Engineer: The target is an acyl carrier protein from Lachnospiraceae: MILDDIKEIINETFKINKEIIEMGTPLYNGGLNLNSIQLLELTVSIEEYYEKEFNPDDLTEENFSNVEKLCQLIEEKLL

The starting design is a 70-residue minibinder: NPFLFSKETIIEIRRLLRQPRKALRNIPDKAERERKAAAYEKFLEEQGSKEDFDSEELIRDLKKFLKELQ

The two are predicted to dock like this:
Amino acid sequence: MILDDIKEIINETFKINKEIIEMGTPLYNGGLNLNSIQLLELTVSIEEYYEKEFNPDDLTEENFSNVEKLCQLIEEKLL
Amino acid sequence: NPFLFSKETIIEIRRLLRQPRKALRNIPDKAERERKAAAYEKFLEEQGSKEDFDSEELIRDLKKFLKELQ
Repeated sequence: MILDDIKEIINETFKINKEIIEMGTPLYNGGLNLNSIQLLELTVSIEEYYEKEFNPDDLTEENFSNVEKLCQLIEEKLL
Repeated sequence: NPFLFSKETIIEIRRLLRQPRKALRNIPDKAERERKAAAYEKFLEEQGSKEDFDSEELIRDLKKFLKELQ
């Protein structure tokens, strides 16, 4: 459920094919290879979808390392 | 830290990034909306190619892009 939402958000935001997005897919330094501003754009897209903002302290290397970690962060902080 | 920004800078950039999303959604012509969305996506990609990152320059460039988008 969250995974499906994240795939749609990433596809809409960056035009990245949903087929390459899996739980283990890195967001940066490989995988999707998003840069720093793209990662912030992704956070904004997610915040608008769930209608709640991340605490800046949660925008960390670990939490955004891959799709699984991002889904866990969303479940814990935005739902 | 892949975000590369101070917390204060993150807050400012996040605020600015919300504006293109709203502006793009309000463009009724599909072809124009898609062209401007593609330009925005390219702008974001180009930020990753810079060797010397300057948050003040990024904010200035983002504000310029938003002005042109409107």

How does it sit?

Analyst: All structures and effects here are predicted, and none is measured. The binder's opening loop lies against a hydrophobic patch around target Leu39 and Leu40. Its first helix presents arginines to target Glu41, Glu47, Glu48 and Glu53, while its second reaches target Lys15, Asn35 and Ile37.

Engineer: Binder Leu17, in the first helix, rests against target Ile37, Leu40 and Glu41. Is binding preserved with L17F?

Analyst: No, predicted binding is reduced, so leucine stays. The ring trades target Ile37 for Val44, and the opening loop loses contacts with target Ser36. The extra bulk may shift the binder.

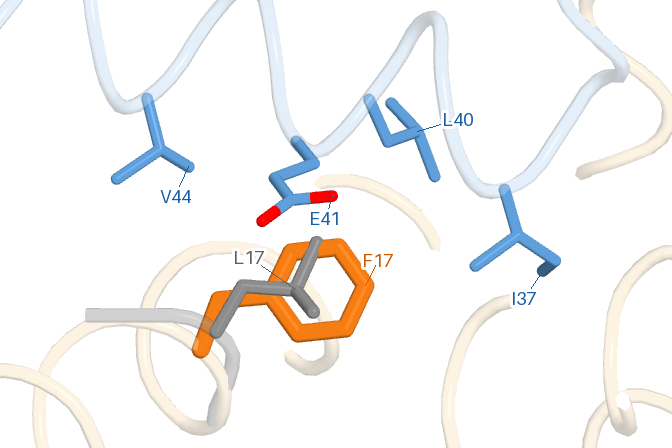
L17F beside target Ile37, Leu40, Glu41 and Val44, with the old side chain gray, the new one orange and target residues blue. These views use one predicted model apiece and draw its polar contacts as dashes; the discussion ignores those that don't recur across predictions.

Engineer: Binder Lys7, in the same helix, forms a salt bridge with target Asp57. Does K7T gain or lose affinity?

Analyst: Neither; predicted affinity is about the same, and lysine stays. Threonine leans on target Pro56 instead, suggesting the bridge is dispensable.

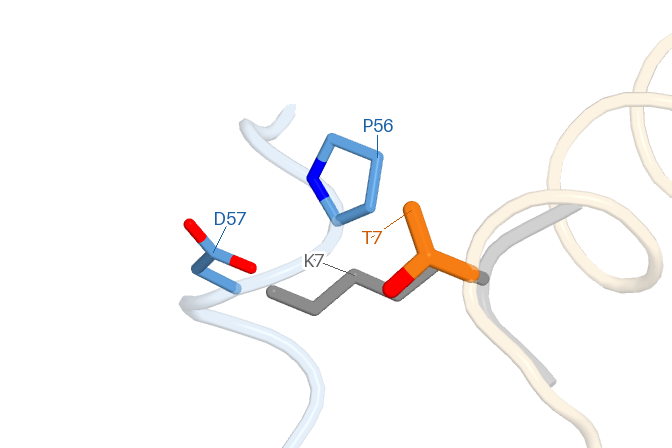
K7T beside target Pro56 and Asp57.

Engineer: Predict how K7N, replacing that same bridging lysine, affects complex formation.

Analyst: It is predicted to leave it essentially unaffected, so lysine remains. Asparagine touches target Pro56 and hydrogen-bonds to Asp57. This position seems to tolerate different polar side chains.

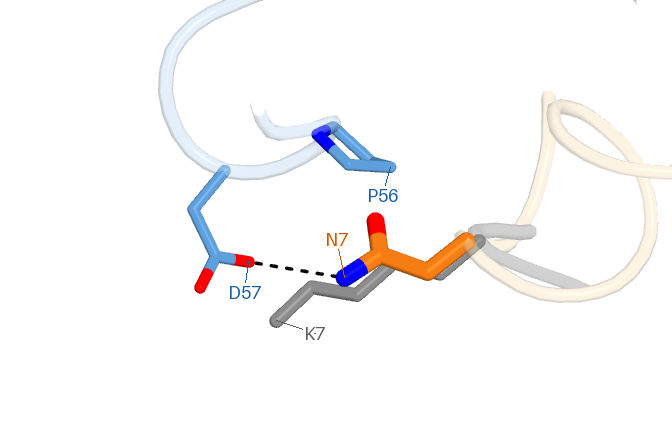
K7N beside target Pro56 and Asp57.

Engineer: Binder Leu4, in the opening loop, touches target Ser36. Is binding preserved with L4P?

Analyst: Preserved and greatly improved, in the prediction, making this the best design so far. Proline still touches target Ser36, and binder Ile10 now meets target Leu59. Proline restricts the backbone, so it may hold the loop in a shape that fits.

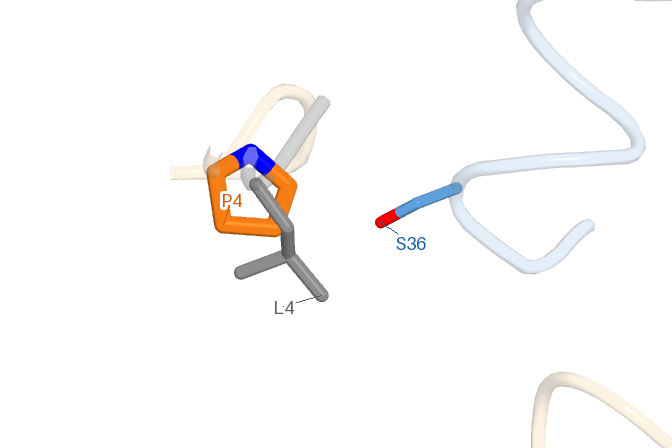
L4P beside target Ser36.

Engineer: With Pro4 carried forward, consider binder Asn1, which only grazes target Glu61. Does N1Y gain or lose affinity?

Analyst: It loses a great deal of predicted affinity and is dropped. Tyrosine merely brushes target Ser36 and Glu61, while binder Pro2 loses target Leu39. The ring may disturb the loop while offering little in return.

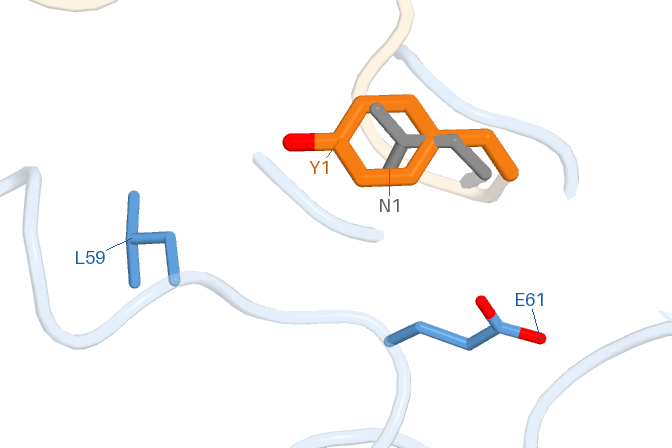
N1Y beside target Leu59 and Glu61.

Engineer: Binder Phe5, also in that loop, lies against target Ser36 and Leu40. What does F5L do to complex formation?

Analyst: Complex formation is predicted to be disfavoured, so phenylalanine stays. Leucine hardly reaches target Leu40, and binder Pro4 loses target Ser36. The smaller side chain probably leaves this patch underfilled.

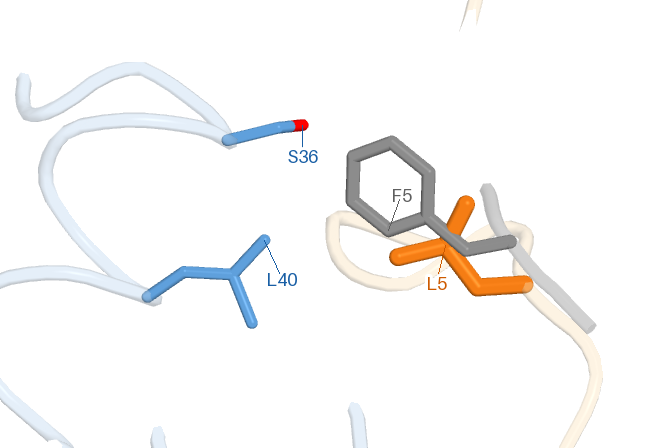
F5L beside target Ser36 and Leu40.

Engineer: Binder Arg14, in the first helix, touches target Val44 and pairs with Glu47. Is binding preserved with R14Y?

Analyst: No, predicted binding falls sharply, and arginine stays. Tyrosine contacts target Thr43, Val44 and Glu47 and hydrogen-bonds to Thr43. However, the salt bridge disappears, as does the one between binder Arg21 and target Glu41. A neutral ring seems a poor substitute beside this acidic surface.

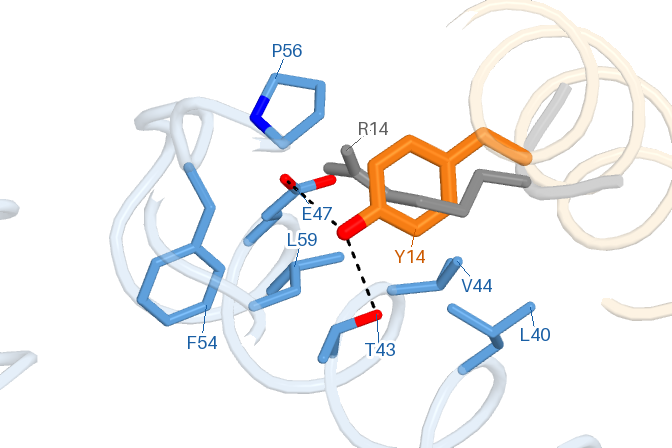
R14Y among target residues including Thr43, Val44 and Glu47.

Engineer: Binder Phe3, in the loop, nestles among target Leu39, Leu40, Leu59, Thr60 and Phe64. Tell me whether F3K gains or loses affinity.

Analyst: It is predicted to lose heavily and is discarded. Lysine gives up all those contacts and only skims target Ser36, while its loop neighbours lose contacts too. A charged side chain is costly to bury, so the loop probably loses its hydrophobic anchor.

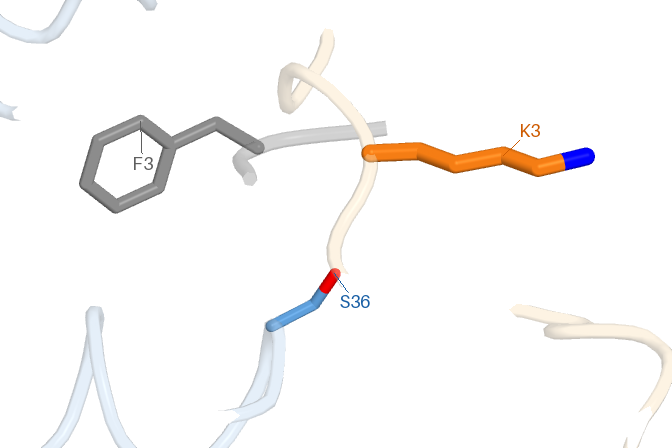
F3K near target Ser36, with the old binder laid onto the new pose.

Engineer: Next door, binder Pro2 touches target Tyr28, Leu39 and Glu61, with a backbone hydrogen bond to Ser36. Predict the outcome of P2K.

Analyst: Complex formation is predicted to be strongly disfavoured, so proline stays. Lysine keeps those contacts and adds a backbone hydrogen bond to target Glu61, though binder Pro4 loses target Ser36. The contacts hardly explain so large a drop; lost loop rigidity might.

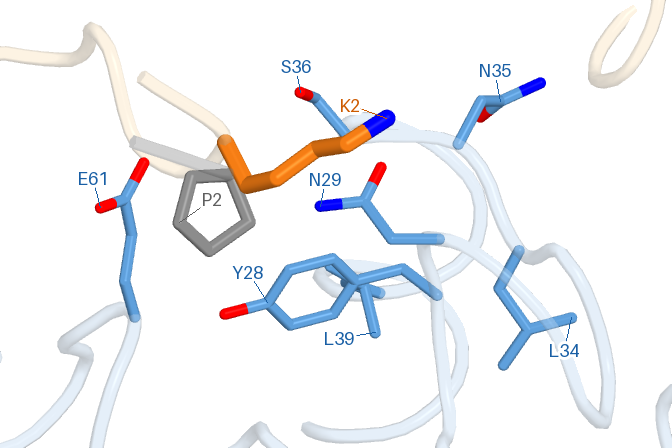
P2K among target residues including Tyr28, Ser36, Leu39 and Glu61.

Engineer: Binder Tyr40, in the second helix, rests on target Glu41 and hydrogen-bonds to it. Is binding preserved with Y40F?

Analyst: Yes, predicted binding is essentially preserved, and the best design so far keeps tyrosine. Without the hydroxyl, the ring scarcely meets target Glu41. That bond may matter little, or new packing elsewhere, such as binder Phe5 on target Ile37, may compensate.

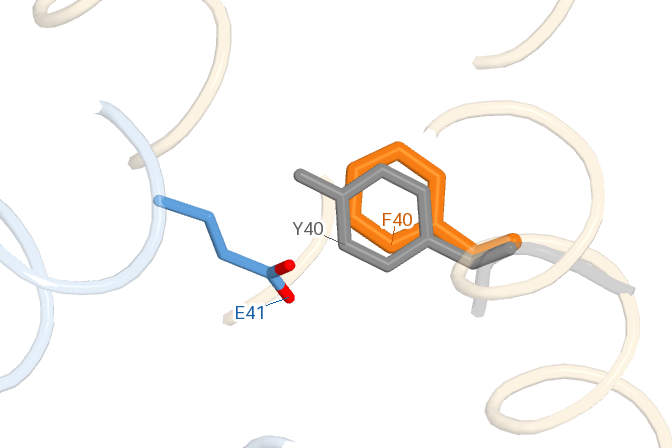
Y40F beside target Glu41.

Engineer: Binder Gln47, in that helix, touches target Ile37. Does Q47E gain or lose affinity?

Analyst: It gains predicted affinity and becomes the best design so far. Glutamate makes no lasting contact with the target, and binder Leu17 and Leu44 both lose target Ile37. The contacts don't explain this gain.

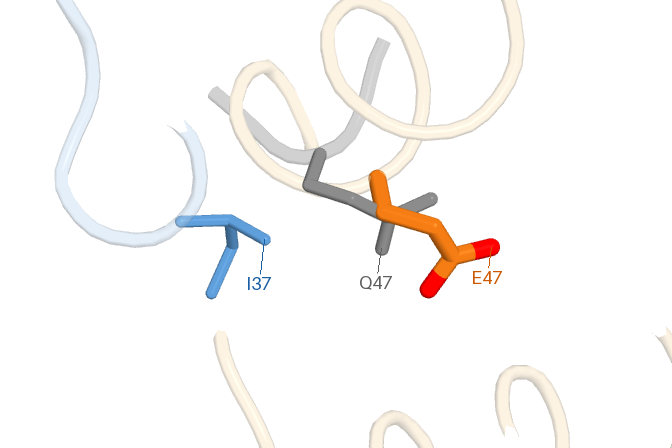
Q47E beside target Ile37.

Engineer: In that design, binder Leu44, in the second helix, touches target Glu41, and its backbone hydrogen-bonds to target Asn35. How does L44Q affect complex formation?

Analyst: It is predicted to be disfavoured, so leucine stays. Glutamine keeps both contacts, reaches target Ile37 and hydrogen-bonds to target Glu41. Perhaps the new bond fails to repay the cost of stripping water from the amide.

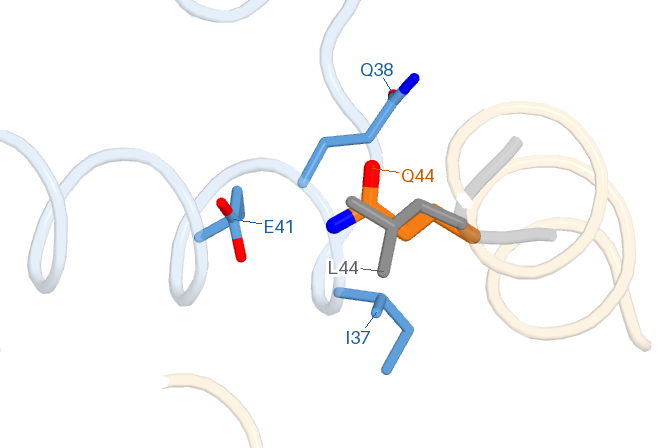
L44Q beside target Ile37, Gln38 and Glu41.

Engineer: Binder Leu17 now touches only target Leu40. Is binding preserved with L17F in this setting?

Analyst: No, predicted binding is greatly reduced, and leucine stays again. The ring meets target Leu40, Glu41 and Val44, while binder Arg18 loses target Val44, as it does in the earlier L17F design. Crowding is a plausible cause, despite the added contacts.

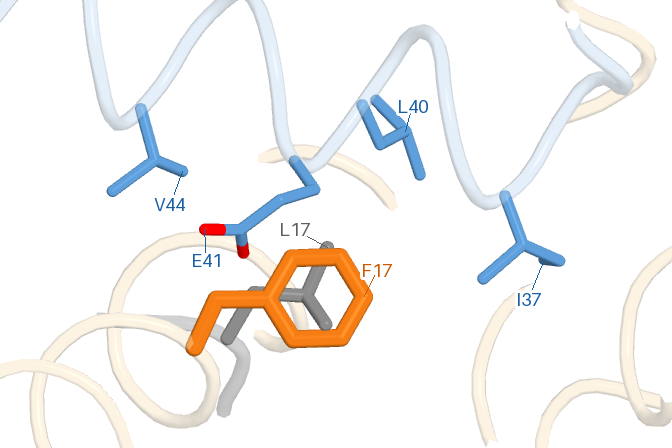
L17F beside target Ile37, Leu40, Glu41 and Val44.

Engineer: Binder Arg14 now lies against target Leu40 and Val44, hydrogen-bonds to Thr43 and pairs with Glu47. Does R14F gain or lose affinity?

Analyst: It loses predicted affinity, so arginine remains. Phenylalanine contacts target Leu40, Thr43, Val44 and Leu59 but makes neither polar interaction. As with tyrosine, aromatic packing apparently cannot make up for the missing charge.

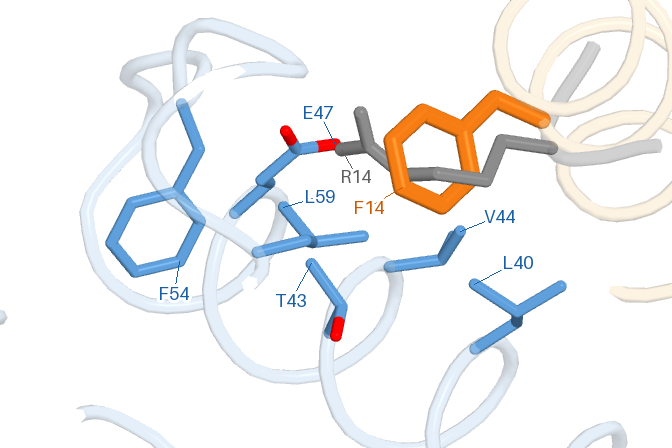
R14F among target residues including Leu40, Thr43, Val44, Glu47 and Leu59.

Engineer: The binder's own Glu41, in the second helix, forms a salt bridge with target Lys15. Predict the outcome of E41R.

Analyst: Complex formation is predicted to be favoured, making this the best design so far. Arginine lies against target Phe14 and Lys15, and binder Ile10 gains target Pro56. That packing, with a charge better suited to a generally acidic target, may outweigh the lost bridge.

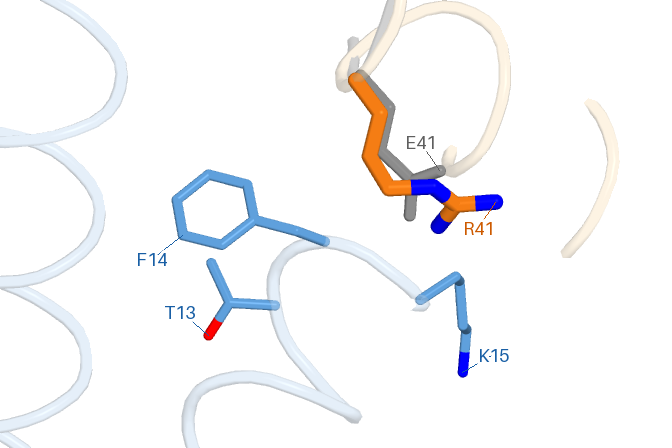
E41R beside target Thr13, Phe14 and Lys15.

Engineer: With binder Arg41 in place, neighbouring Tyr40 still touches and hydrogen-bonds to target Glu41. Is binding preserved with Y40H?

Analyst: Yes, it is expected to be essentially preserved, and tyrosine stays. Histidine only grazes target Glu41, again suggesting that the tyrosine's hydrogen bond is not essential.

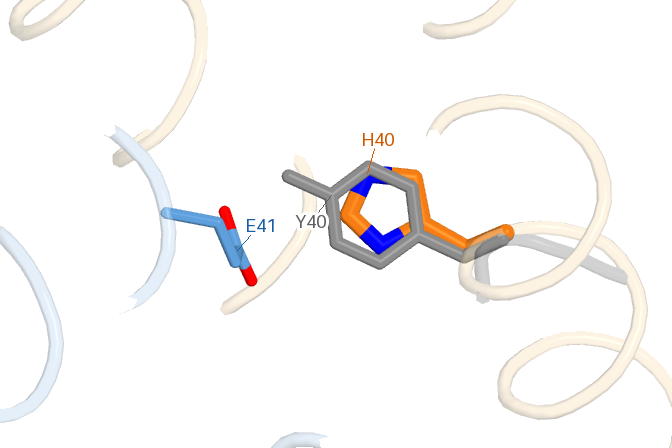
Y40H beside target Glu41.

Engineer: Which design is best overall?

Analyst: The one carrying L4P, Q47E and E41R, which has a confidently modelled interface and is predicted to bind far better than the start: NPFPFSKETIIEIRRLLRQPRKALRNIPDKAERERKAAAYRKFLEEEGSKEDFDSEELIRDLKKFLKELQ

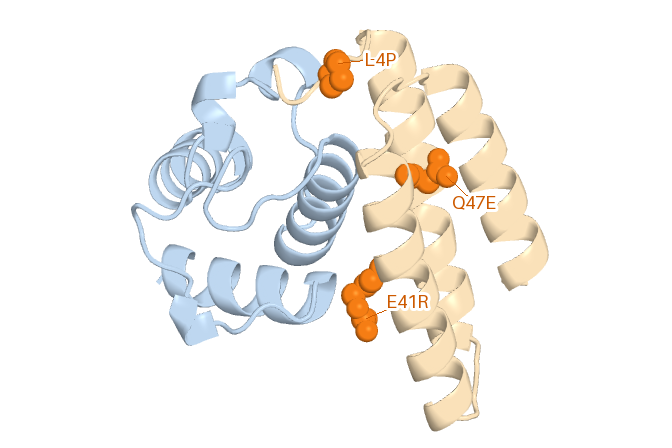
The whole final complex, with the target pale blue, the binder pale orange and side chains that differ from the start as orange spheres.

Engineer: What does this target want from a binder?

Analyst: The predictions favour a hydrophobic and probably stiff opening loop. That means prolines at binder positions 2 and 4, Phe3 seated among target Leu39, Leu40, Leu59 and Phe64, and Phe5 covering target Ser36 and Leu40.

In the first helix, they favour leucine at 17 and arginine at 14. Binder Arg18, Arg21 and Arg25 also pair with the target's glutamates, though no replacement tests them. In the second helix, they favour arginine at 41, leucine at 44 and, for unclear reasons, glutamate at 47. Binder positions 7 and 40 tolerate the alternatives tried.

The predictions argue against lysine at binder position 2 or 3, tyrosine at 1, leucine at 5, aromatic rings at 14 or 17, and glutamine at 44. Several of those add contacts yet lower predicted affinity, so a side chain's size, charge and effect on the backbone seem better guides than how much it touches.